# Shaping a nanobody against a receptor tyrosine kinase

The target is a receptor protein-tyrosine kinase from a jawed vertebrate, possibly a single domain of it.

Target sequence: LPTSVGGACVLPCLPAFINDPIFQLQGGKIPIRWTAPEAIAYRKFTSASDVWSYGVVMWEVMSYGERPYWDMSNQDVIKAIDEGYRLPPPMDCPVALHQLMLDCWQRERADRPKFGQIVNMLDKLIRNPNTLKRTGGETAV

Starting nanobody (VHH): QLQLVESGGGLVQAGGSMRLSCAASRNIEVALVGWHRQAPGKQRELVAKILLRLTEYADSVKGRFTISRDNTKNTVYLQMNSLKVEDTAVYYCAAFSFDTNREYWGQGTQVTVSS

Predicted complex (target, then binder):
């Protein structure tokens, strides 16, 4: 109210989300580029949200440390993911490995693979040199 | 920079409805926007929040309140139905920007529900 000169302004400045897990998990930040959409929006940090993050880490490794989404702002990343955008295959990344990343980034968390499934899929990729071919490794020919 | 202005508050009888508006000076499509309320002598509590298409409500208002956003007007609404005396409070609009990592608050609007 205008009747509370400076004092009223102080009260409305209290943090809106002081008890919000987004604030508490990172000292005021979430690593947005690595975080599943439902964890950002609803604080649903589960094994399925960890699978999403693992997918982004796989992308980083195969990209030799490129920053996920490059210079896009955090808000642009959140919106792009919501609209269906997904990171493209890194240079020379096997098609099957990028497909595994895309599976980790399913919008529906129930559709994402479990970590056990990821291990099995990676093991199969390592054992079969033909699926690792960069020039002819596409499985969905 | 981001300014939030609440409107729509006032006096309403129990069982009635009211819609609060929170007009933002900038695009808030990808901001975490929420309505908070503080009754006399009580702690401030989150009532509802919205990010893109995703919404969440306090248990005490589920089924009665609806948060929504109109991006063409940079405005977030709180539709309050089946109002109870216990809903009497100052209602604050707040937004968190993922780009600046800052919270922005409105000045608050009084809602008084009479029996």
């Amino acid at each position: 109210l205008p009747t509370s000169v400076g004092g009223a302004c102080v009260l409305p400045c209290l943090p809106a989300f002081i008890n919000d897990p987004i604030f508490q998990l990172q000292g005021g930040k979430i690593p947005i580029r690595w975080t599943a959409p439902e964890a950002i929006a609803y604080r649903k940090f589960t094994s399925a949200s960890d699978v999403w993050s693992y997918g982004v880490v796989m992308w980083e490794v195969m990209s030799y440390g490129e920053r996920p989404y490059w210079d896009m702002s955090n808000q642009d990343v959140i919106k792009a993911i919501d609209e269906g955008y997904r990171l493209p295959p890194p240079m020379d990344c096997p098609v099957a490995l990028h497909q595994l990343m895309l599976d980790c980034w399913q919008r529906e968390r129930a559709d994402r693979p479990k970590f056990g499934q990821i291990v099995n899929m990676l093991d199969k990729l390592i054992r079969n040199p033909n699926t690792l071919k960069r020039t002819g490794g596409e499985t969905a020919v | 920079q981001l300014q939030l202005v609440e409107s729509g508050g006032g006096l309403v009888q129990a069982g009635g409805s009211m819609r609060l508006s929170c007009a933002a000076s900038r695009n808030i499509e990808v901001a975490l926007v929420g309505w908070h309320r503080q009754a006399p002598g009580k702690q401030r509590e989150l009532v509802a929040k919205i990010l893109l298409r995703l919404t969440e409500y306090a248990d005490s208002v589920k089924g009665r309140f609806t948060i929504s956003r109109d991006n063409t007007k940079n405005t977030v609404y709180l539709q309050m139905n089946s109002l109870k005396v216990e809903d009497t409070a100052v209602y604050y609009c707040a937004a968190f920007s993922f780009d600046t990592n800052r919270e922005y608050w409105g000045q608050g609007t009084q809602v008084t529900v009479s029996s």

The site is largely helical, including target residues P37 to Y42 and N74 to D82, with loops alongside. Numbering runs sequentially along each chain and follows no antibody scheme.

All structures and binding effects described here are computed predictions, not laboratory measurements. Each design makes one substitution in the best nanobody so far, called the working design.

## The CDR3 and CDR2 contacts

The first design, D99->T, changes a CDR3 aspartate that hydrogen-bonds to the target backbone at N74 and Q75, and also bonds to and rests against the Q75 side chain. The prediction is that this greatly weakens binding. No reliable pose emerges, perhaps because threonine lacks the charge and reach to engage that backbone. D99 stays.

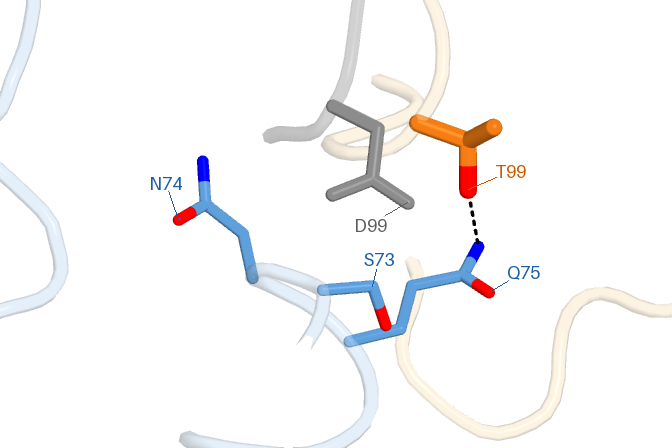
D99->T beside target S73, N74 and Q75, with the old side chain gray, the new one orange and target residues blue. The close-ups each come from a single predicted structure, whose polar contacts are dashed; only those that persist from model to model count as bonds in the text.

L54->F replaces a CDR2 leucine lying against target A41 and Y42. By the model's reckoning, the variant binds more strongly than the working design. Phenylalanine keeps those contacts and adds target P37 and E38, so its broad ring probably covers more of the helix. F54 is carried forward.

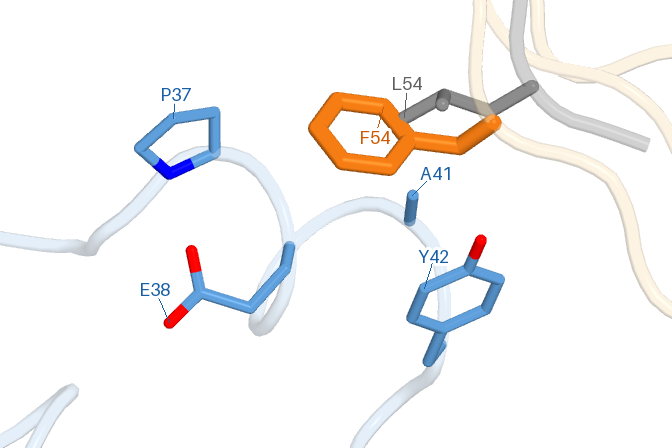
L54->F beside target P37, E38, A41 and Y42.

F98->Q alters a CDR3 residue whose ring nestles among target I32, I40 and I78 while its backbone hydrogen-bonds to target Q75. Predicted affinity is far lower, and the model cannot place the binder with confidence. A polar amide likely makes a poor partner for these isoleucines, so F98 remains.

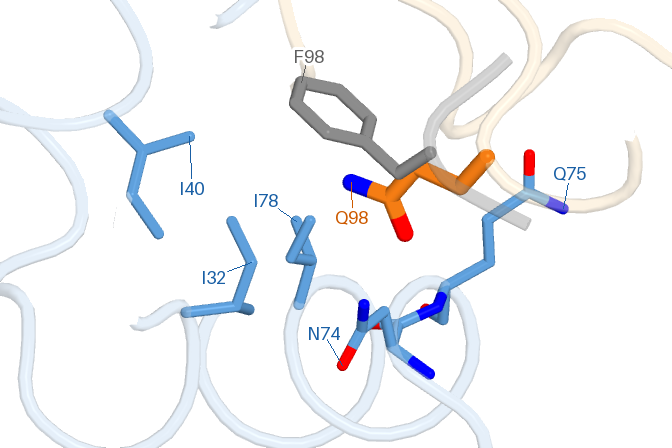
F98->Q, overlaid on the earlier pose, among target I32, I40 and I78.

F54->K exchanges the CDR2 ring covering target P37, E38, A41 and Y42 for a flexible cation. The expected result is weaker binding. Lysine touches only Y42 and forms no salt bridge with E38, apparently giving up packing without compensation. F54 is retained.

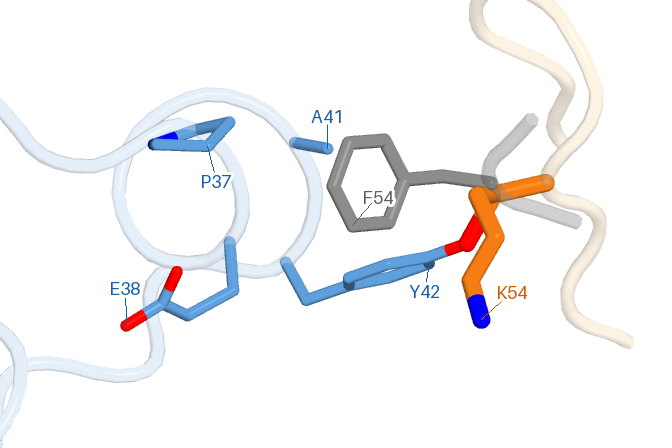
F54->K beside target P37, E38, A41 and Y42.

E56->V removes a CDR2 glutamate that leans on target Y42. The model rates this variant a weaker binder. Valine still meets Y42, but the pose shifts. The lost charge may matter near target R43 and K44, since E56 pairs with R43 in the starting complex. Glutamate stays.

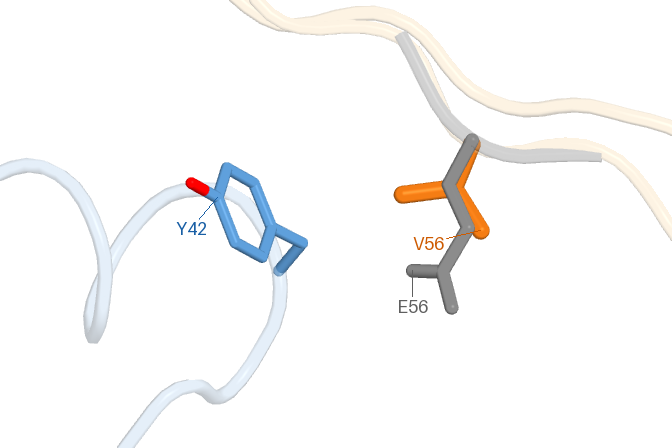
E56->V beside target Y42, with the old binder overlaid on the new pose.

F98->I puts an aliphatic side chain where the CDR3 ring meets target I32, I40 and I78. Computed affinity falls far below that of the working design, with no dependable pose. Hydrophobicity alone seems insufficient here, and the substitution is dropped.

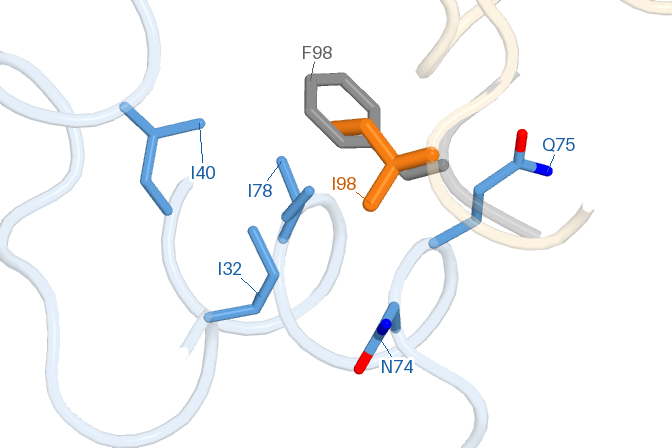
F98->I, overlaid on the earlier pose, among target I32, I40 and I78.

F98->V replaces the same ring, offering the target's isoleucines a still smaller side chain. This is predicted to weaken binding greatly, and again no convincing complex forms. Taken together, glutamine, isoleucine and valine suggest that the patch needs phenylalanine's size and flat shape. F98 is kept.

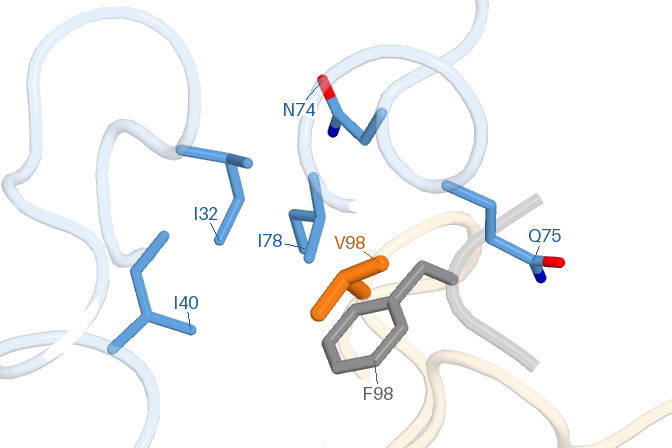
F98->V among target I32, I40 and I78.

## The margins of the interface

G34->I adds bulk at a CDR1 glycine with no consistent target contact. In the model's estimate, the variant binds more weakly. Isoleucine finds no lasting partner either, while the pose moves and binder F54 loses target P37 and E38. The added bulk may disturb the neighbouring loops, so G34 stays.

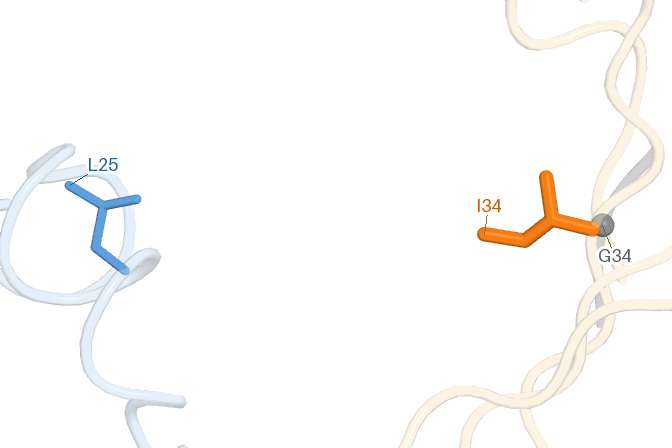
G34->I, shown with target L25.

T55->I changes a CDR2 residue whose backbone hydrogen-bonds to target Y42. Predicted affinity is higher. Isoleucine only grazes Y42, but in the shifted pose binder R53 gains a hydrogen bond to the target D82 backbone, while binder F98 loses its backbone bond to target Q75. This exchange does not clearly explain the gain. I55 joins the working design.

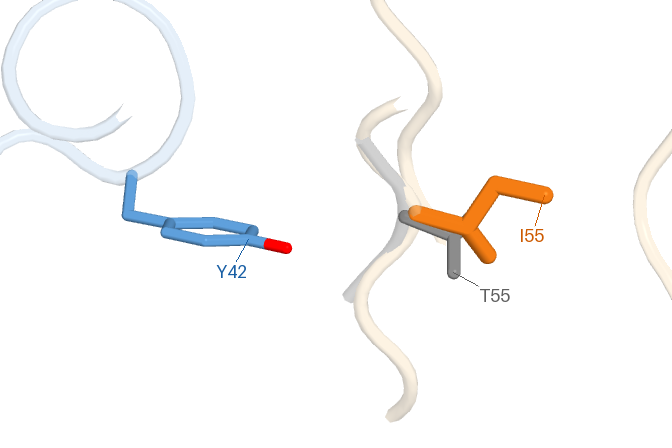
T55->I beside target Y42.

E103->Y replaces a CDR3 glutamate resting on target F23. Binding is expected to be much weaker. Tyrosine makes no stable target contact, and the binder moves, its I55 backbone gaining a hydrogen bond to target Y42. The ring may fit poorly, though the contacts hardly account for so large a loss. E103 remains.

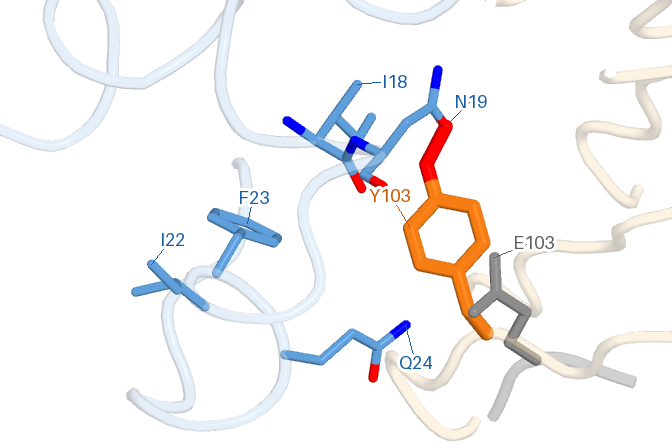
E103->Y near target I18, N19, I22, F23 and Q24.

## Along the target helix from N74 to D82

D99->Y swaps out the CDR3 aspartate that lies against target Q75 and hydrogen-bonds to its backbone and side chain. The model judges this a far weaker binder and finds no trustworthy pose. Since threonine fares similarly, a compact carboxylate is probably what suits this end of the helix. D99 is retained.

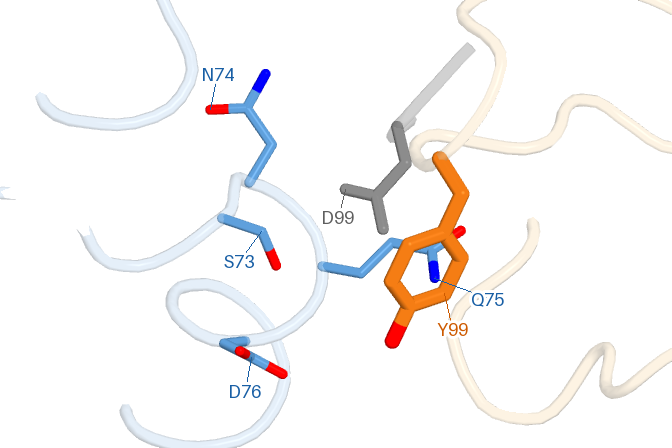
D99->Y, overlaid on the earlier pose, near target S73, N74, Q75 and D76.

A31->F enlarges a CDR1 alanine that has no regular contact with the target. Modelled affinity rises. The ring settles against target Q75, and as the pose adjusts, binder F98 regains its backbone bond to that residue while binder R53 loses its bond to the target D82 backbone. The added packing plausibly helps, and F31 is carried forward.

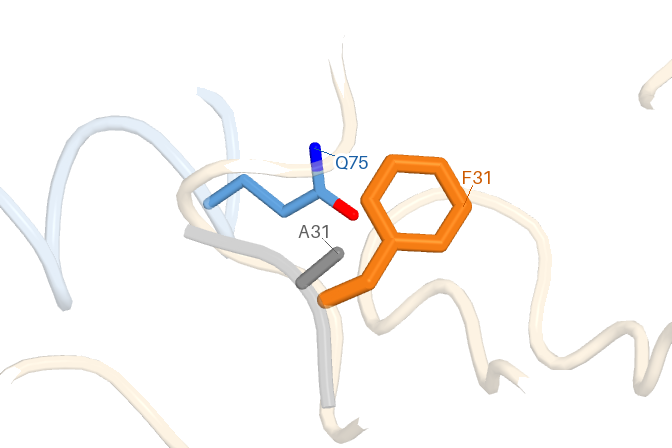
A31->F beside target Q75.

L51->F enlarges a CDR2 leucine that touches target A41. The prediction is weaker binding. Phenylalanine reaches target I40 and I78 as well as A41, but the pose changes: binder R53 now presses on the like-charged target R107, and binder E29 loses its packing against target K79. The ring may crowd the patch that binder F98 already occupies, so extra contacts need not mean a better fit. L51 stays.

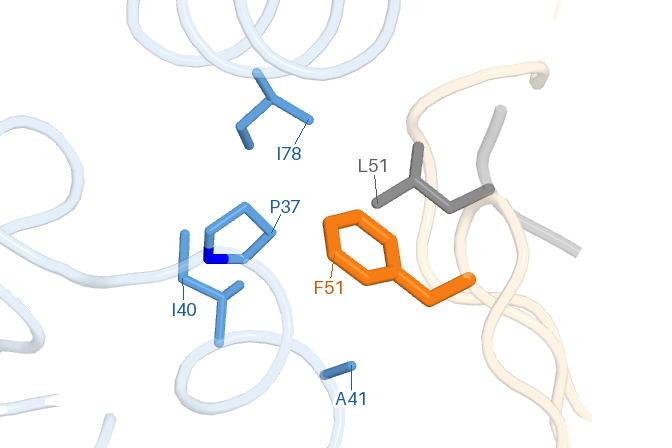
L51->F among target P37, I40, A41 and I78.

S97->D introduces a charge at a CDR3 serine that hydrogen-bonds to target Q75. By the model's reckoning, this variant is the stronger binder. Aspartate keeps the bond, and a shift in pose restores binder R53's bond to the target D82 backbone at the cost of binder F98's backbone bond to Q75. A carboxylate may be the better acceptor for the glutamine amide. D97 is adopted.

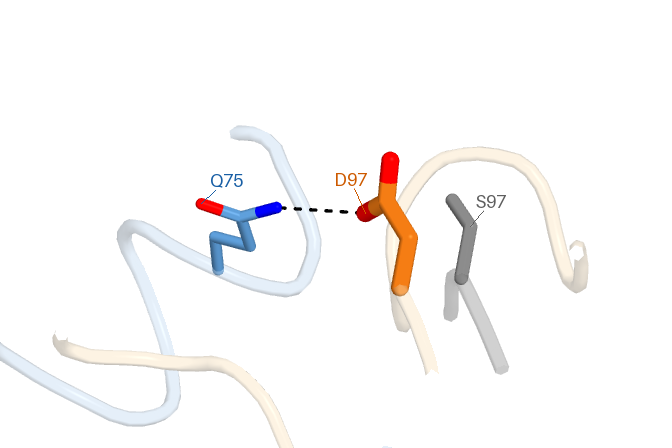
S97->D beside target Q75.

R53->W removes a CDR2 arginine that forms a salt bridge with target D82 and hydrogen-bonds to its backbone, but sits near the positive target R107. Predicted affinity is lower. In the altered pose, tryptophan merely brushes D82 and R107. Arginine's pairing with D82 seems to outweigh any repulsion, so R53 remains.

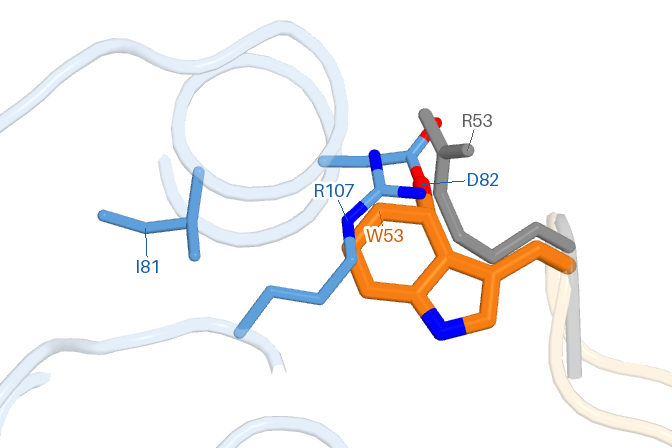
R53->W near target I81, D82 and R107, with the old binder overlaid on the new pose.

## The whole interface

The best design combines A31->F, L54->F, T55->I and S97->D. It is predicted to bind far better than the starting nanobody, with a confidently modelled interface.

Final sequence: QLQLVESGGGLVQAGGSMRLSCAASRNIEVFLVGWHRQAPGKQRELVAKILLRFIEYADSVKGRFTISRDNTKNTVYLQMNSLKVEDTAVYYCAAFDFDTNREYWGQGTQVTVSS

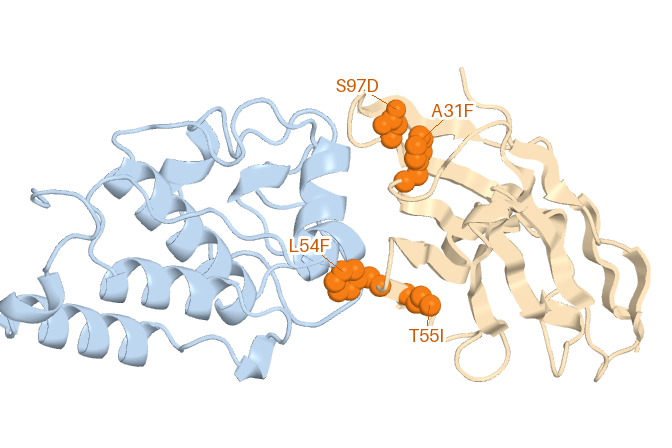
The final complex, with the target pale blue, the binder pale orange and side chains that differ from the start as orange spheres.

The predictions favor a CDR3 with an aromatic ring at binder position 98 against target I32, I40 and I78, flanked by aspartates at 97 and 99 that hydrogen-bond around target N74 and Q75. In CDR2 they favor leucine at 51, arginine at 53 facing target D82, phenylalanine at 54 across the helix from target P37 to Y42, and glutamate at 56, which ends up paired with target K44. Binder F31 and I55 are also preferred, although neither holds a steady contact in the final complex.

The predictions weigh most heavily against losing the ring at binder position 98 or the aspartate at 99, and against tyrosine at 103. They also disfavor added bulk at 34 and 51, lysine at 54, and hydrophobic replacements for the charges at 53 and 56.